# Editing a nanobody against a DUF4440 protein

Burying nonpolar side chains favors binding, but polar groups buried with them need partners to replace lost water. This site on a DUF4440 domain-containing protein from Bacillales posed both problems, mixing leucine, methionine and proline with glutamines and charged residues. All structures and outcomes here were predicted by a structural model, and none was verified by measurement.

Target: MSNQEDLKAIGTLFARLNDAWNKGDGEAYGNCFTEDADYVTFLGQHLKGRKQIADVHQMLFNGPLKGSVLEYSSLSDLQPRFIAPDAAIVHAIGEVRLAEQAYDPNDRGSINTNVVVKQKGEWKLTAFHNCRIQPMPQGKR

Starting nanobody: EVQLVESGGGLVQAGGSLRLSCVASGITRSIFYLAWYRQPPGNERDWVATISYEIPRYADSVKGRFTVSRDNAKNTLYLQMNSLEPEDTATYYCWDFYDLIWGQGTLVTVSS

Folding the sequences together gives this model.
């Protein structure tokens, strides 16, 4: 069944994305995406296309994100939901820690919703939407 | 349309201080995302400092000498540069990493 090969390939795709971040390699990061991909950052910024995804991340890796580490906690068990033989939805949970940032147990990282597609035998991200995981406001009520 | 204007550059003796400003206009969001970069003569543009969501971060070469700060009411990013060295000579740029726009830069020259 080709579905097991596709599951492994999707897992490898997200491992490459994670590795590119940790190496600070914007081109490798962008190459995980289709040429026309949509990328929404945790700021609500919409990056359009592989080139812009790559270039913006390279500038950040050379500056504000220099030495940052991305760790997907769900990488070994992504559980893609196939919506077609060549398309799936993937939710990945990860954290980015800045180089000098102290640990904060209330900062639980991010969850992102991804659409992945198989094109010319290769799986790539075509949509990425990031949401920071935040604690509930300390409440009363 | 977002526009960025840097100011405060000039000629200063080694050991001196300067304060740079980057004023952003045309911003419609309540928070702005600016970083300082510099381009020494004949070299690539290097990151200097930024405030990313309340956390100031610095390149190693400027830690302890430069301080970045932000005034949201004035849409202005500041760079306080103390203990300047000749190696700090560069054109200083601000970059809006949300709108992907550069300012025109302000020249800082540090003489020995």

Numbering runs sequentially along each chain, and residues belong to the binder unless assigned to the target. Each trial was compared with the parent sequence, meaning the best design so far.

## Trial 1: Y53G, F97W, Y98M

In CDR3, F97 lay against target L60 and Y98 against target L43 and Q45, and both backbones hydrogen-bonded to that glutamine. Y53 in CDR2 had no stable contact. The edits were predicted to benefit binding and were carried forward.

W97 and M98 kept those contacts, while framework Y37 lost its hydrogen bond to the target's M59 backbone. A broader ring beside a flexible methionine may have fitted better, but no edit was isolated.

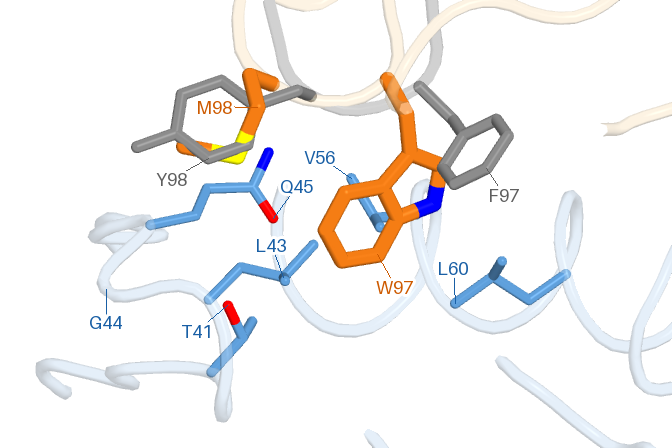
F97W and Y98M near target L43, Q45 and L60, with old side chains gray, new ones orange and target residues blue. Only one of the repeated predictions is pictured each time, with dashes for its possible hydrogen bonds; the text counts only contacts that most of the models share.

## Trial 2: L34A, S52E

Neither L34 in CDR1 nor S52 in CDR2 steadily touched the target. The edits likely made the binder looser than the parent sequence, by prediction, and were dropped.

E52 met target F42 and formed salt bridges with target R108 and R132. However, D60 approached target E100, and repulsion may have offset the gain.

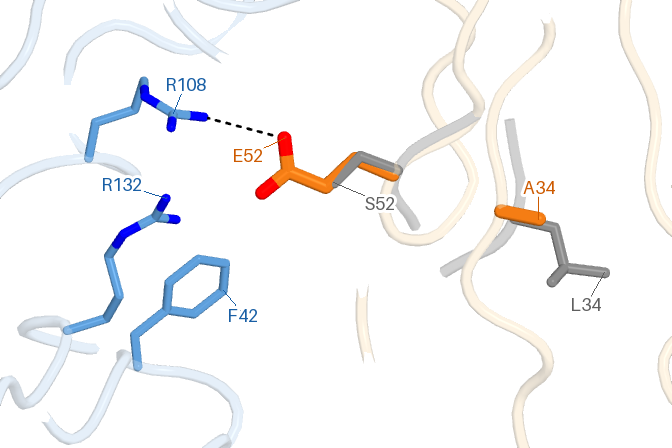
S52E and L34A with target F42, R108 and R132.

## Trial 3: S30G, W97F, M98F

S30 in CDR1 had no partner, W97 touched target L60, and M98 touched target L43 and Q45. The variant reduced predicted binding and was discarded.

Both phenylalanines preserved the contacts, and F98 added target G44, so the contacts did not explain the decline.

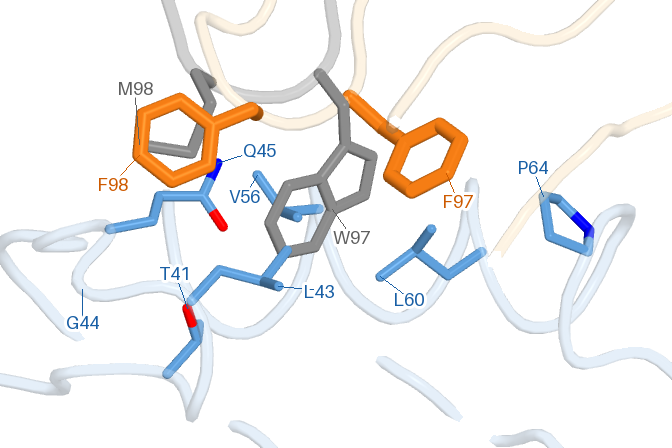
W97F and M98F with target L43, G44, Q45 and L60.

## Trial 4: I55H, R57I, M98T

In CDR2, I55 had no lasting contact and R57 rested on target L98, while M98 in CDR3 met target L43 and Q45. Set against the parent sequence, the variant was a far weaker predicted binder and was rejected.

It could not be placed reliably, leaving the cause unresolved.

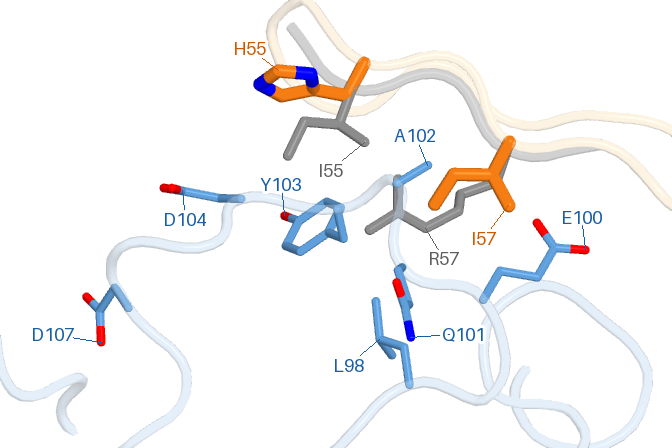
R57I and I55H with target L98, E100 and Q101.

## Trial 5: S52E, P56A

Neither CDR2 residue consistently reached the target. According to the prediction, the edits made the binder worse at holding it, so the parent sequence stood.

E52 paired with target R108, and Y37 and R57 regained hydrogen bonds to the target backbone. These gains left the result unexplained.

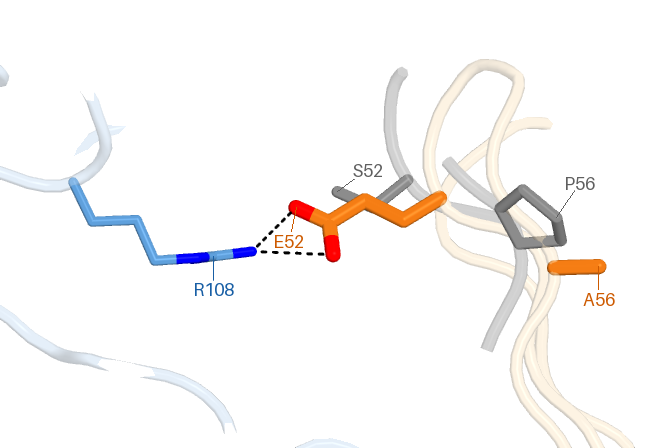
S52E and P56A with target R108.

## Trial 6: S52E, R57L

S52 had no partner, whereas R57 leaned on target L98. Computationally, the variant bound very unfavorably compared with the parent sequence and was dropped.

E52 formed no salt bridge, and L57 only grazed target P64, L98 and Q101, suggesting a poorly seated CDR2.

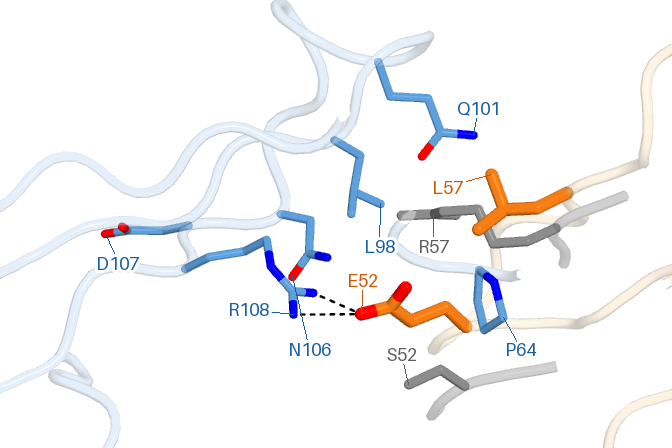
R57L and S52E with target P64, L98, Q101 and R108.

## Trial 7: I31L, R57L

I31 in CDR1 made no stable contact, and R57 touched target L98. The edits were predicted to be strongly detrimental to binding and were not kept.

L57 merely brushed target P64. In this setting, leucine apparently failed to replace the packing of arginine's long side chain.

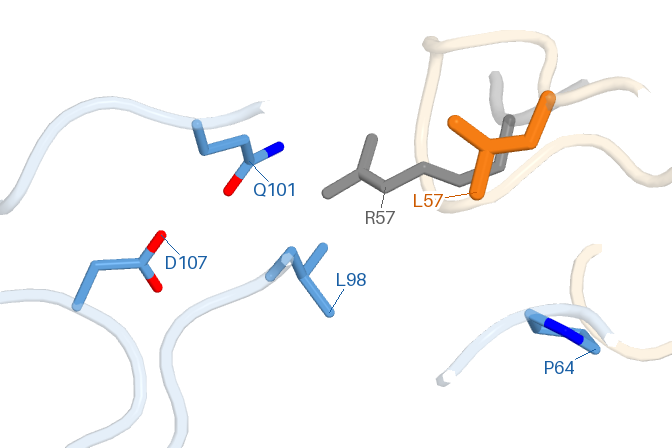
R57L with target P64, L98 and Q101.

## Trial 8: I31L, S52E

Neither I31 nor S52 engaged the target steadily. The edits were expected to make a looser binder, so the parent sequence remained.

E52 again bridged to target R108 and R132. Stripping water from charges is costly, which may be why pairing them did not guarantee a gain.

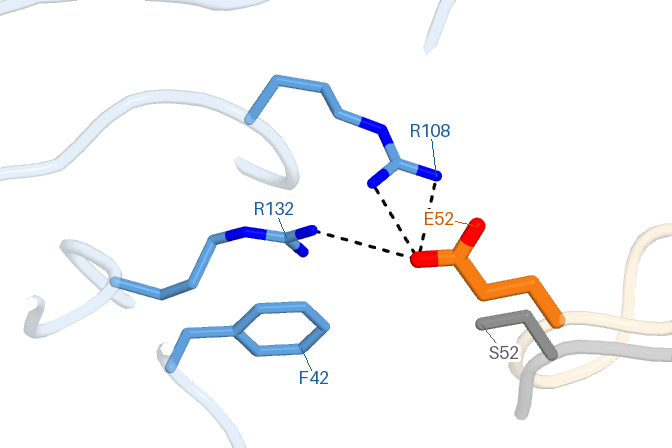
S52E with target F42, R108 and R132.

## Trial 9: Y33F, R57L

Y33 in CDR1 sat against target L43, and R57 against target L98. The variant improved predicted binding and became the parent sequence.

F33 and L57 retained those partners, although M98 lost its backbone hydrogen bond to target Q45. Since R57L had fared badly alongside other edits, removing the tyrosine hydroxyl may have let the interface settle with leucine in reach. Neither edit was tested alone.

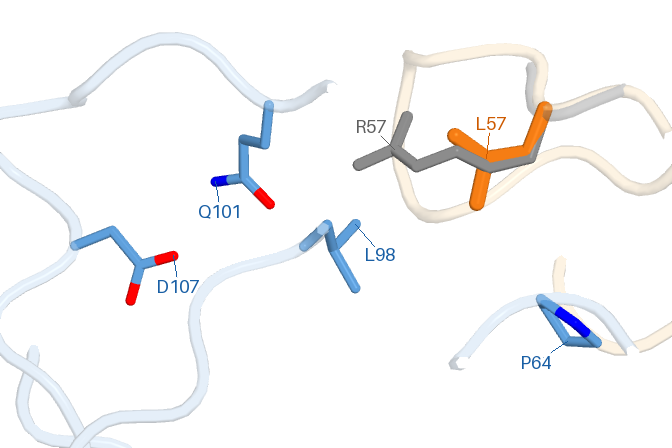
R57L with target P64, L98 and Q101.

## Trial 10: L57Y, W95L, M98L

L57 touched target L98, while in CDR3, W95 covered target M59 and M98 met target L43. The variant was computed to be a much weaker binder than the parent sequence and was rejected.

No dependable binding arrangement emerged. Shrinking W95 was one plausible cause, but all three edits altered packing residues.

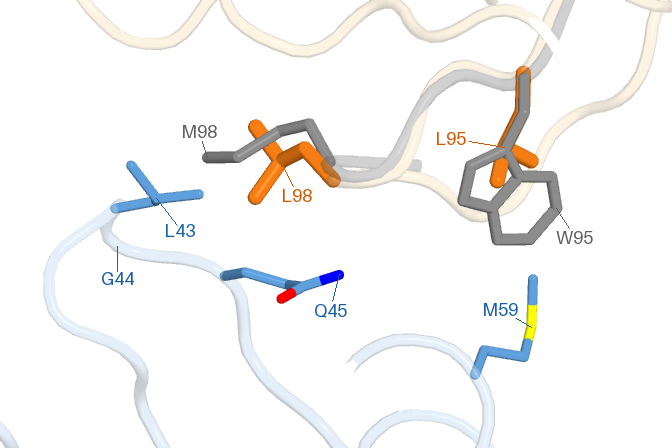
M98L and W95L, overlaid on the earlier design's pose, with target L43, Q45 and M59.

## Trial 11: F32I, S52E

F32 in CDR1 and S52 both lacked steady contacts. According to the prediction, the edits made the binder far worse at holding the target, and they were dropped.

The binder's placement was uncertain, so contacts offered no explanation.

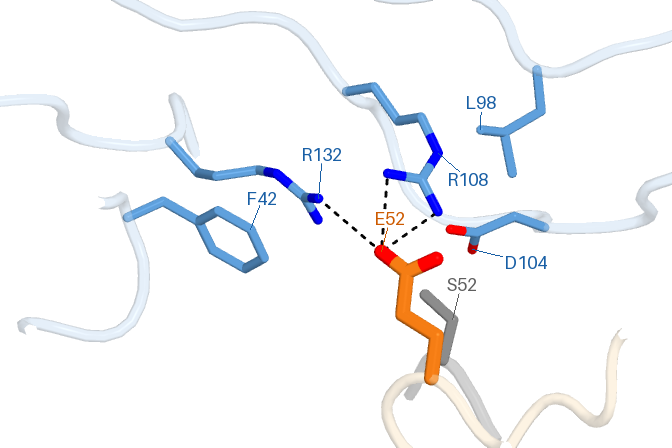
S52E with target F42, R108 and R132.

## Trial 12: L34A, S52E, P56A

None of these residues had a stable target partner. Computationally, the variant bound favorably compared with the parent sequence and replaced it.

E52 formed salt bridges with target R108 and R132. F32 gained packing against target L43, F33 against target L60 and T50 against target P64, while M98 lost its packing against target Q45. These edits had lost as pairs in trials 2 and 5. Either the newer F33 and L57 or the two alanines together may have let charge pairing coexist with closer packing.

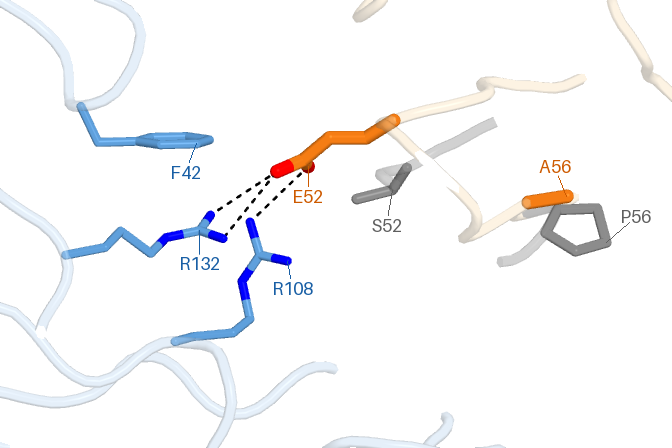
S52E and P56A with target F42, R108 and R132.

## Trial 13: F32I, D99H

F32 now touched target L43, while D99 in CDR3 had no partner. The edits were predicted to be neutral for binding and were not adopted.

I32 only skimmed target L43, but E52 gained contact with target F42 and M98 with target Q45, perhaps compensating.

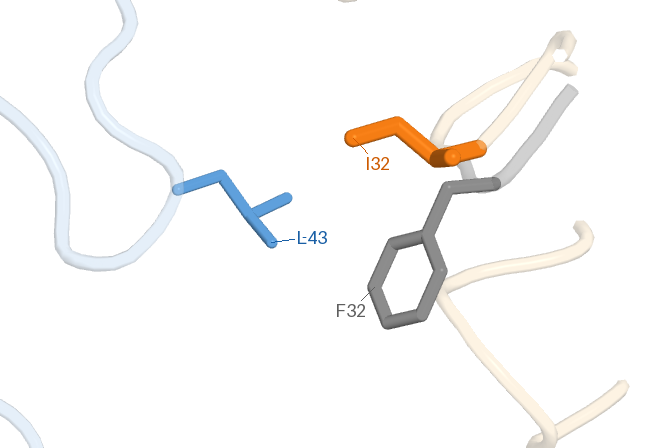
F32I with target L43.

## Trial 14: E52Y, W95I

E52 paired with target R108 and R132, and W95 covered target M59. The edits made the modelled binder much looser and were discarded.

Y52 lay against target F42 and L43 without salt bridges, I95 scarcely reached target M59, and W97 left target P64. Lost charge pairing and lost packing could both have contributed.

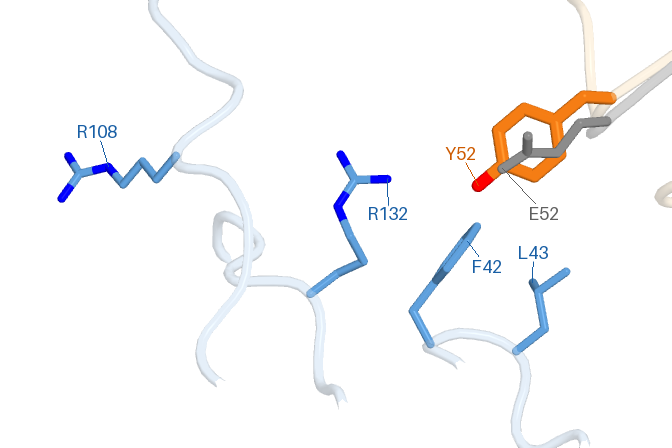
E52Y with target F42, L43, R108 and R132.

## Trial 15: W97F, L100P

W97 spanned target M59, L60 and P64 and hydrogen-bonded to target Q45, while L100 in CDR3 met target Q52 and V56. The variant sharply reduced predicted binding and was rejected.

No reliable complex emerged. The smaller ring may have covered less surface, and proline may have distorted the loop.

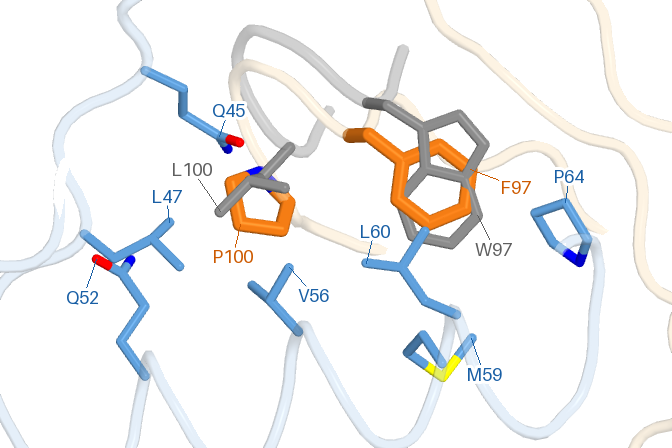
W97F and L100P with target Q52, V56, M59, L60 and P64.

## Trial 16: R29H, S30G, D99H

R29 and S30 in CDR1, like D99, lacked lasting contacts. Set against the parent sequence, the variant was an equivalent predicted binder and was not kept.

H99 just brushed target Q45, and H29 and G30 stayed unengaged, consistent with peripheral roles.

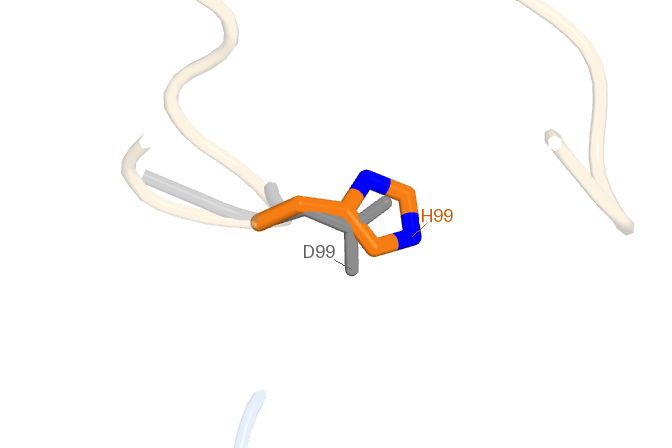
D99H, with no target residue near enough to draw.

## Trial 17: W97L, M98Q

W97 lay across target M59, L60 and P64, and M98 against target L43, with both backbones bonded to target Q45. According to the prediction, the edits left the binder far worse at holding the target, and they were dropped.

L97 made only glancing contacts, and Q98 kept its hydrogen bond but lost target L43. F33 and L57 also lost packing, suggesting that reduced nonpolar bulk in CDR3 unsettled the wider interface.

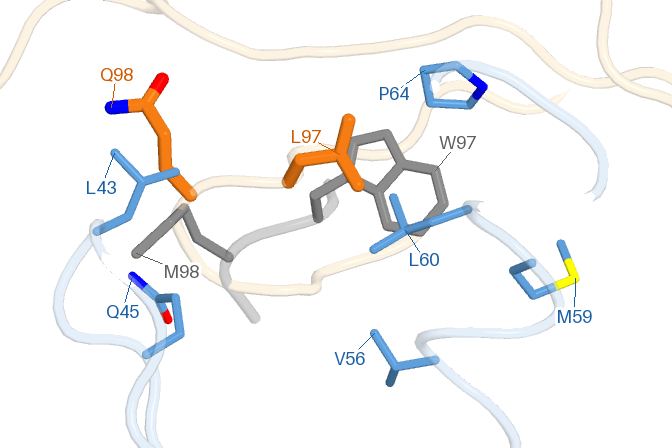
W97L and M98Q with target L43, Q45, M59, L60 and P64.

## Trial 18: S30G, D99H

Neither S30 nor D99 steadily touched the target. Computationally, the variant bound comparably to the parent sequence, which was retained.

Neither replacement found a partner, which probably explained the tolerance.

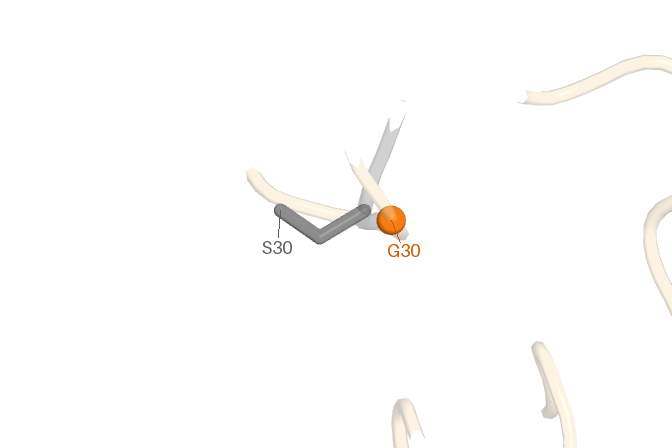
S30G, with no target residue near enough to draw.

## The final design

The best design came from trial 12 and carried Y33F, L34A, S52E, Y53G, P56A, R57L, F97W and Y98M. It was predicted to bind far better than the start, with moderate confidence in its interface.

Final nanobody: EVQLVESGGGLVQAGGSLRLSCVASGITRSIFFAAWYRQPPGNERDWVATIEGEIALYADSVKGRFTVSRDNAKNTLYLQMNSLEPEDTATYYCWDWMDLIWGQGTLVTVSS

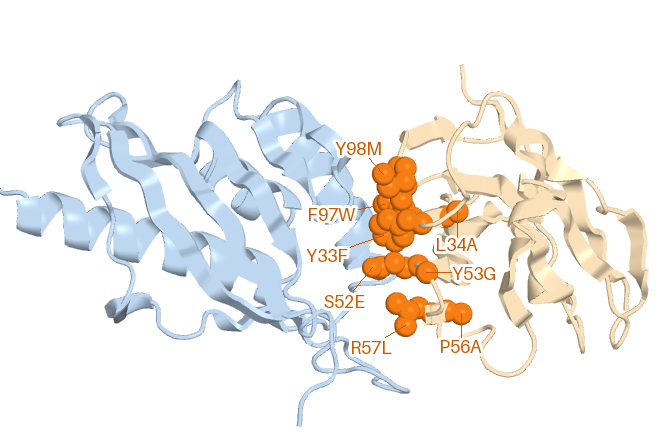
The final complex, with the target pale blue, the binder pale orange and side chains changed from the start as orange spheres.

## What this target wants from a binder

The predictions favored broad nonpolar coverage. W95, W97 and framework W102 gathered around target M59, while F32, F33 and M98 covered target L43. W47, T50 and L57 met target P64, and L100 lay against target Q52 and V56. Polar contacts completed the fit: the CDR3 backbone bonded to target Q45, E52 paired with target R108 and R132, and framework K63 paired with target E100.

The favored side chains were tryptophan at 95 and 97, flexible nonpolar methionine at 98, and phenylalanine at 33 together with leucine at 57. Glutamate at 52 won only with that pair and alanines at 34 and 56. Positions 29, 30 and 99 tolerated change.

Although edits always came in groups, the predictions argued against shrinking the CDR3 tryptophans, making 98 polar, putting proline at 100, or trusting a new salt bridge without checking the packing around it.